Minibinder design against a NUMOD4 motif-containing HNH endonuclease from Enterobacterales

Target sequence: MQEHEEWADAFGFEEICEISSLGNVRTKPRIAKNGRKYEQVYLTKVPDRYGYLTVGINRSGKQHRKTIHRLVAKAFCRGSGEIVNHKNGVKTDNRASNLEWCTASENELHAYRTGLKFPPKNTRPGRFHSRFKGFVVATSLETGAEVILEGNTDMVSKGFSQACVSNCLRGKQKSHRGYTFNYLAGNP

Starting binder: QSKLSKERQIRVLRRFLIEKAMLHIIEKRVAKQEKKGNKKELEKALKNAEEVKRWIEEDEEELRNLGPPKFYTLTGYIKAYNKLLSQ

Predicted structure:
């Protein structure tokens, strides 16, 4: 079953071309001042150096190269954000249903899920795993309550000694201030 | 069967633990945006938290199907992961 194709004006080029919910870009028919007729043409999709599909749009004698996924998102996707993300991780799949606005942090999260759902054994899962390897969980011996600590500054701000927490993590000390400690992402 | 299951358990546990760290970061962003009163950014942070919570729930369910009966604390999952790595 193919997804229904909807058409809308291309943001910033509303008089010149349309963008579709499937990621197609086509020109609007027009008649030039010299009487020449320009028919509707589907624009060629060209990947950039990062694998994102682009089109060249001519306006006032100049070519403007625009990424298709941002044109689709501006026309068809609700919400806002810093970047447009491909939900399935396929950079050439520019259907509106596969696109979402997100922050840079959200984009890293999504890339983790699409790239790491079935990661190879013992392979570092990209930048996400490396980013979190220093996180520590403090567990209260009295209540069992768990607190995530994001590094030395966080430890100190919550009343823990960095040296004592380190000793607990290395197994040289059993507990500190009534807590035990474990690396969140497993022992290095 | 046990070797393939062990490798899958290690992978899913690693993913689950990283997702808990991600949720922690997002929840701090929720608190920050709530304090700032930025309704649009707060709504986006809350939506992101819900998506990661769904990932966590999916991975918890997979772990129940793959390994010994459940760990009810984050520490329990960490110890299980470390034990599997040491084998």
């Amino acid at each position: 079953m193919q997804e229904h194709e909807e058409w809308a004006d291309a943001f910033g080029f509303e008089e010149i071309c349309e963008i579709s919910s499937l990621g197609n870009v086509r020109t609007k028919p027009r008649i030039a001042k010299n009487g020449r007729k320009y028919e509707q043409v589907y624009l060629t999709k060209v990947p950039d150096r990062y694998g994102y599909l682009t089109v060249g749009i001519n306006r006032s004698g100049k070519q403007h190269r625009k990424t298709i996924h941002r044109l689709v998102a501006k026309a068809f996707c609700r919400g806002s954000g810093e970047i447009v993300n491909h939900k399935n991780g396929v950079k050439t799949d520019n259907r509106a249903s596969n696109l979402e606005w997100c922050t840079a942090s959200e984009n890293e999260l999504h890339a983790y899920r699409t790239g790491l759902k079935f990661p190879p054994k013992n392979t570092r899962p990209g930048r996400f795993h490396s980013r979190f390897k220093g996180f520590v969980v403090a567990t209260s011996l009295e209540t069992g309550a768990e607190v995530i600590l994001e590094g030395n500054t966080d430890m100190v701000s919550k009343g823990f000694s960095q040296a004592c927490v380190s000793n607990c993590l290395r197994g040289k000390q059993k507990s500190h201030r009534g807590y035990t400690f474990n690396y969140l992402a497993g022992n290095p | 069967q046990s070797k393939l299951s062990k490798e899958r358990q290690i992978r899913v546990l690693r993913r689950f633990l990283i997702e808990k760290a991600m949720l922690h970061i997002i929840e701090k962003r929720v608190a920050k945006q709530e304090k700032k009163g930025n309704k649009k950014e707060l709504e986006k942070a809350l939506k992101n938290a819900e998506e990661v919570k769904r990932w966590i729930e999916e991975d918890e369910e997979e772990l129940r199907n793959l390994g010994p009966p459940k760990f009810y604390t984050l520490t329990g999952y960490i110890k299980a992961y470390n034990k599997l790595l040491s084998q």

Every structure and binding outcome here is a computed prediction, not a measurement.

Step 1. Swapping in V52→F and N82→F is predicted to leave a weaker binder than the starting parent. V52, in helix 2, has no lasting target contact, while N82, in helix 3, hydrogen-bonds to the backbone of target N187. The variant cannot be placed reliably, but phenylalanine has no polar group to supply that bond.

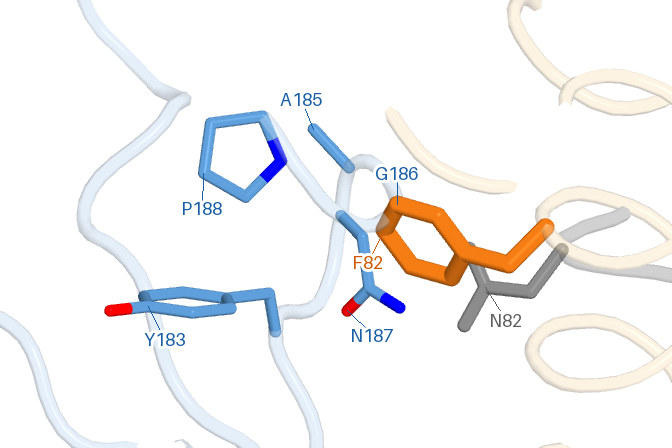
N82→F overlaid near target G186 and N187, with the old side chain gray, the new one orange and the target blue. These views use one predicted model apiece and draw its polar contacts as dashes; the text follows the consensus of the predictions, so the two can differ.

Step 2. R15→Q should come out behind the parent. R15, in helix 1, sits near the like charge of target R113, so a neutral side chain might seem helpful. The model finds no dependable placement, and the contacts do not explain the loss.

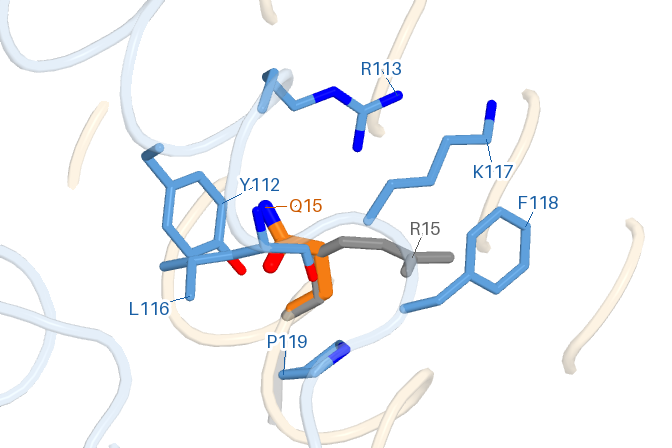
R15→Q overlaid near target Y112, R113 and K117.

Step 3. Introduce I78→W and Y81→M, both in helix 3, and predicted binding declines. I78 rests against target V137, N182 and L184, and Y81 against target A185 and G186. Tryptophan may be too bulky for its site, though the binding mode is uncertain and either swap could be responsible.

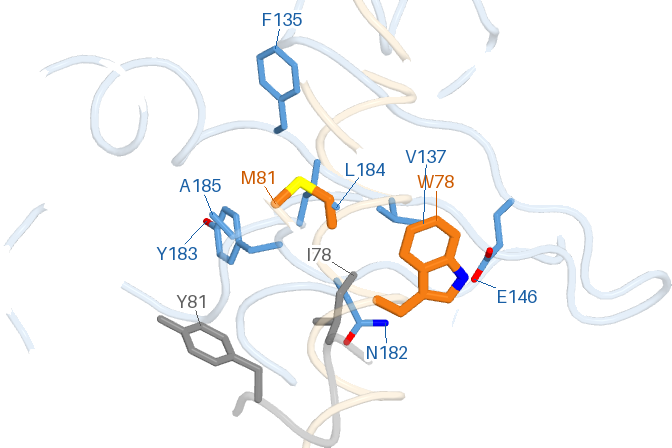
I78→W and Y81→M overlaid near target V137, L184 and A185.

Step 4. The E19→A, I78→H variant is thought to be less able to bind. E19, in helix 1, has no persistent target contact at this stage. No reliable complex emerges, but polar histidine plausibly suits target V137 and L184 less well than isoleucine does.

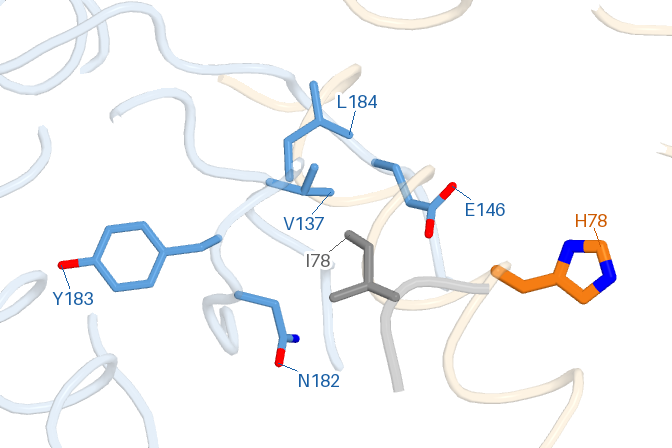
I78→H overlaid near target V137, N182 and L184.

Step 5. The predicted affinity of R11→L comes out ahead, and this becomes the parent. Neither side chain at this helix 1 position keeps hold of the target. The binder repositions, with H24 now meeting target F135 and M22 leaving target F128, so the benefit appears indirect.

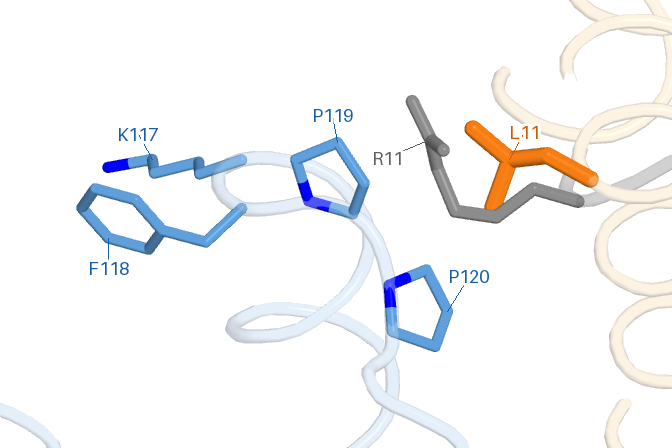
R11→L with target K117, F118 and P119.

Step 6. With A21→S and I25→K, the binder is expected to hold the target much more loosely. In helix 1, A21 lies against target F132 and F135, and I25 against target R131 and F135. The variant's placement is unresolved, but both swaps bring polar groups to an aromatic surface, and lysine may also repel target R131.

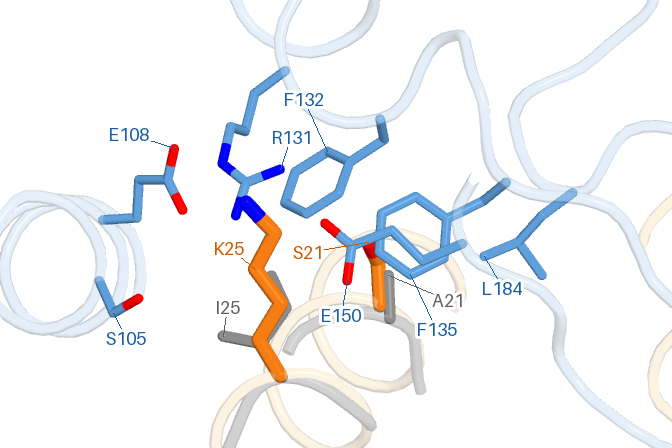
A21→S and I25→K overlaid near target R131, F132 and F135.

Step 7. Swapping in R14→A and R29→W, both in helix 1, should leave a far weaker binder. R14 has no stable target contact in this parent, while R29 forms a salt bridge with target E106. Tryptophan cannot keep that bridge, but with paired swaps and no trustworthy complex, the cause stays open.

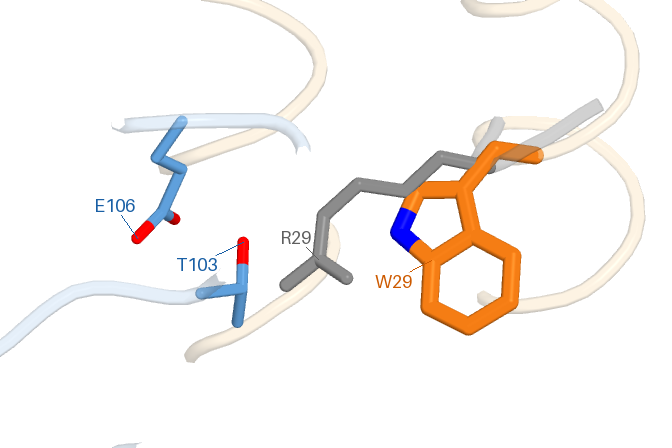
R29→W overlaid near target T103 and E106.

Step 8. Y81→T is predicted to finish far behind the parent. The tyrosine leans on target G186, and the variant has no clear binding mode. Threonine is small, polar and a poor helix former, so it may cover this loop badly or unsettle helix 3.

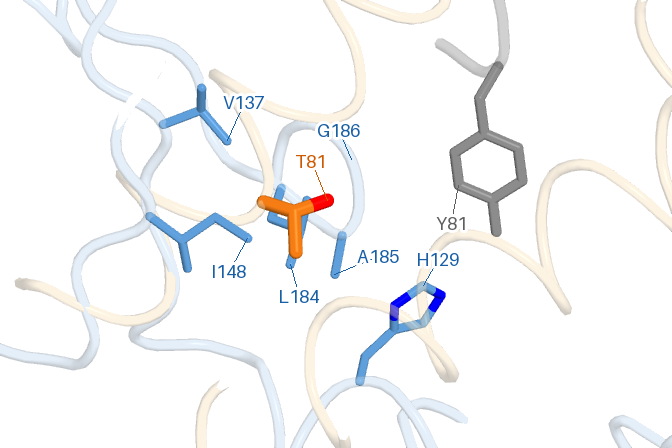
Y81→T overlaid near target L184, A185 and G186.

Step 9. Introduce M22→Q and N48→D and modelled binding falls. M22, in helix 1, nestles against target L109, Y112 and F132, whereas glutamine keeps only F132. N48, in helix 2, touches target L109 and hydrogen-bonds to target R113, and aspartate holds neither despite its complementary charge. As the binder shifts, R14 reaches target G126 and H24 loses target F135. Either swap could account for the decline.

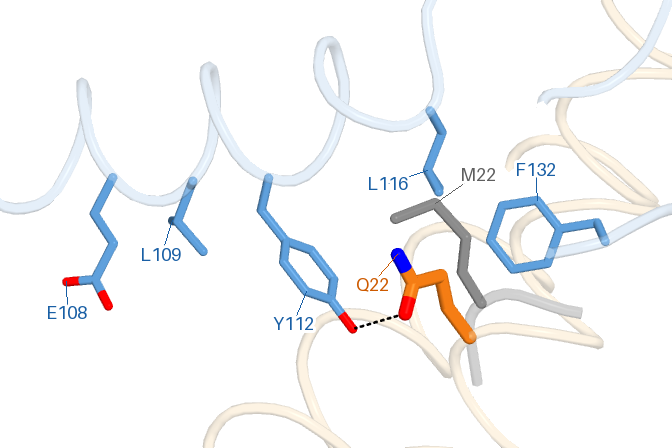
M22→Q with target L109, Y112 and F132.

Step 10. The R15→N, R29→E variant is thought to be better able to bind, and it becomes the parent. R15 only grazes target Y112, while asparagine hydrogen-bonds to the backbone of target K117 in a shifted complex. Position 29 trades its salt bridge with target E106 for contact with target S105, so that bridge appears dispensable. Neither swap is tested alone, and R15→Q in step 2 suggests that removing the charge at 15 is not enough.

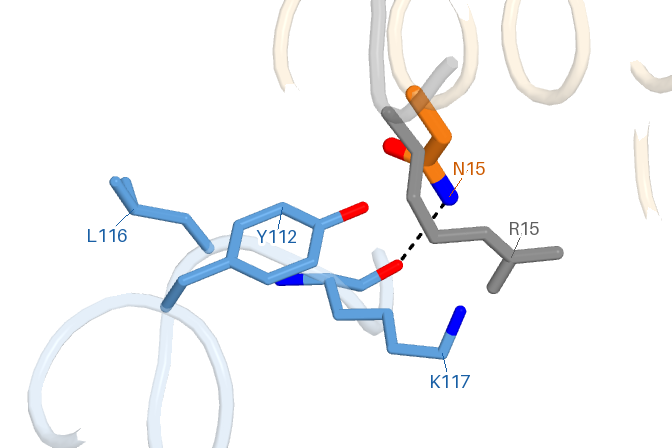
R15→N with target Y112, L116 and K117.

Step 11. The computed affinity of E19→I with A21→F comes out far behind. E19 now lies against target Y112, hydrogen-bonds to it and forms a salt bridge with target K117. Isoleucine can make neither polar link, and phenylalanine may crowd the place A21 occupies against target F132 and F135. The variant's own contacts are uncertain.

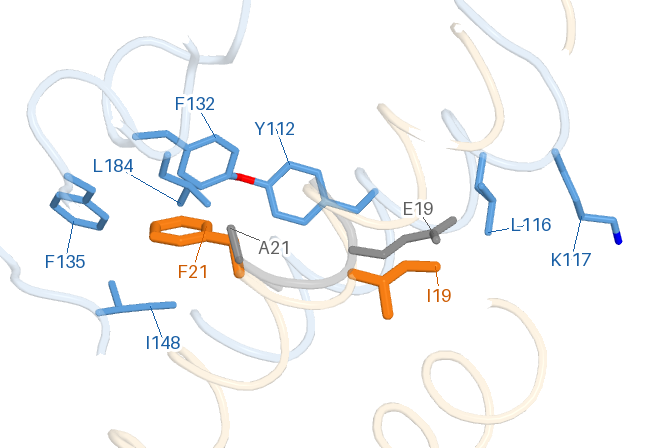
E19→I and A21→F with target Y112, K117, F132 and F135.

Step 12. With P68→I and Y81→I, the binder is expected to hold the target more tightly, and both swaps carry forward. Loop position 68 has no lasting target contact before or after. Y81 rests on target F128, while isoleucine just brushes target A185 and G186. R14 and L17 also leave target F128, and L17 loosens from target L184. In exchange, R14 meets target H129 and hydrogen-bonds to the backbone of target A185, while H24 hydrogen-bonds to target E150. The gain may come from these rearranged neighbors.

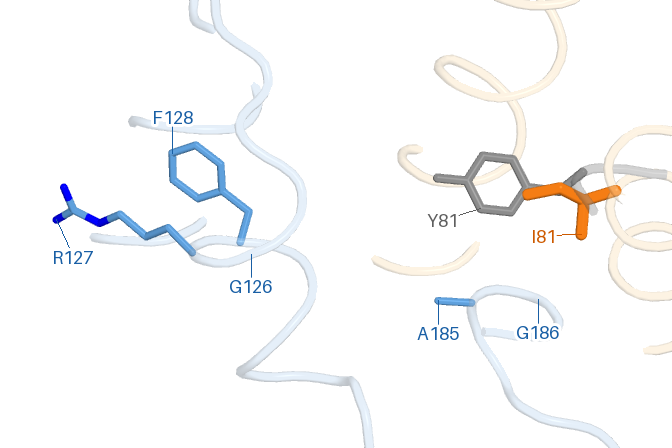
Y81→I with target F128, A185 and G186.

Step 13. Swapping in L17→F and E51→M is predicted to leave a far weaker binder. L17, in helix 1, only skims target L184, while E51, in helix 2, lies against target R113 and forms a salt bridge with it. The variant cannot be placed with confidence. Methionine forfeits the charge pairing, and the larger ring at 17 may also fit poorly.

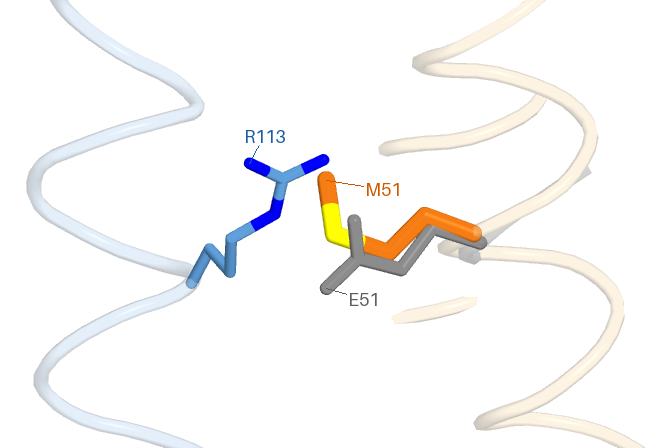
E51→M overlaid near target R113.

Step 14. R8→N with R14→E should come out far behind the parent. Position 8, in helix 1, has no steady hold on the target either way. Glutamate at 14 loses arginine's contacts with target H129 and A185, which is the likelier cause. The binder also moves, so that I18 meets target F128, M22 leaves target L109 and E51 loses its bridge to target R113. Moving E41 away from the like charge of target E106 does not make up for this.

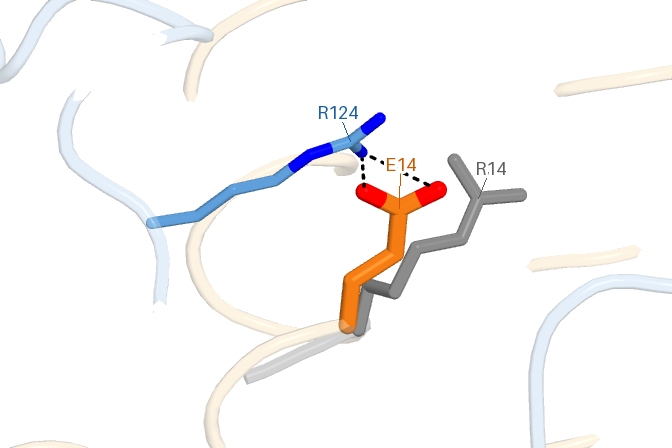
R14→E near target R124, with the old binder laid onto the new pose.

Step 15. Introduce L17→E and I25→F and predicted binding drops sharply. L17 has slight contact with target L184, and I25 sits against target F132 and F135. With no reliable complex, the explanation is tentative: glutamate brings charge beside a nonpolar residue, and phenylalanine may be too large at 25.

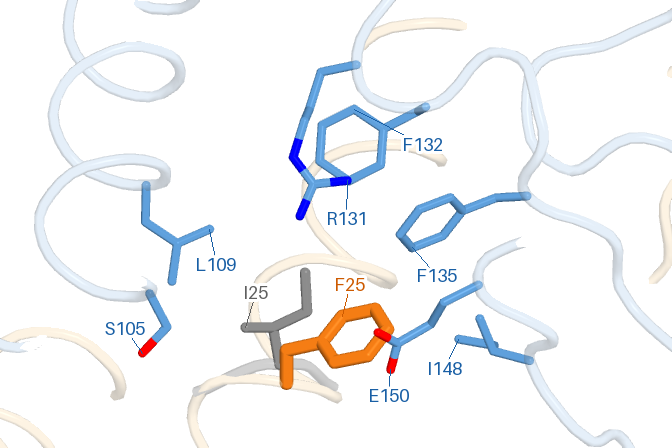
I25→F overlaid near target F132, F135 and I148.

The best design is the one from step 12, carrying R11→L, R15→N, R29→E, P68→I and Y81→I. It is predicted to bind far better than the start, with a confidently modelled interface.

Final binder: QSKLSKERQILVLRNFLIEKAMLHIIEKEVAKQEKKGNKKELEKALKNAEEVKRWIEEDEEELRNLGIPKFYTLTGYIKAINKLLSQ

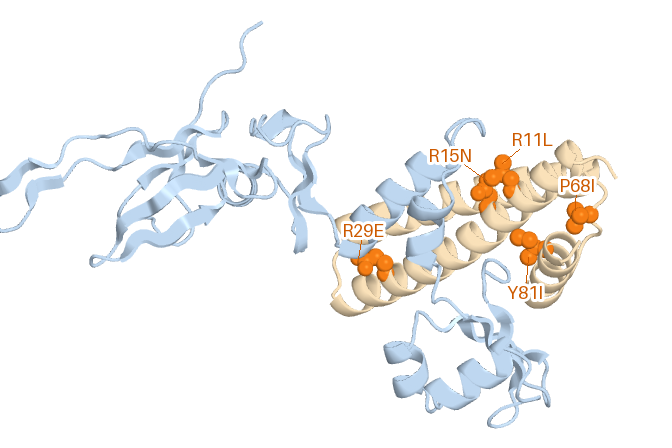
The final complex, with the target pale blue, the binder pale orange and the changed side chains as orange spheres.

The predictions favor a nonpolar core of modest-sized side chains. Binder I18, A21, M22 and I25 cover target F132, with A21 and I25 also on F135 and M22 reaching L109 and Y112. In helix 3, binder L74 meets target I148, and I78 covers target V137 and L184.

Around this core, the favored design has matched polar partners. Binder R14 and N82 hydrogen-bond to the backbone at target A185 and N187, and binder T75 to target T139 and E146. Binder H24 and K28 engage target E150, while binder K44 pairs with target E106. Binder N48 and E51 hold target R113, and binder E58 pairs with target K117.

The predictions argue against larger aromatic or polar replacements at binder positions 17, 21, 25 and 78, and against giving up R14, M22, N48, E51 or N82, although all of that evidence comes from paired swaps. Single swaps support leucine over arginine at 11 and warn against glutamine at 15 and threonine at 81, positions where the best design has asparagine and isoleucine.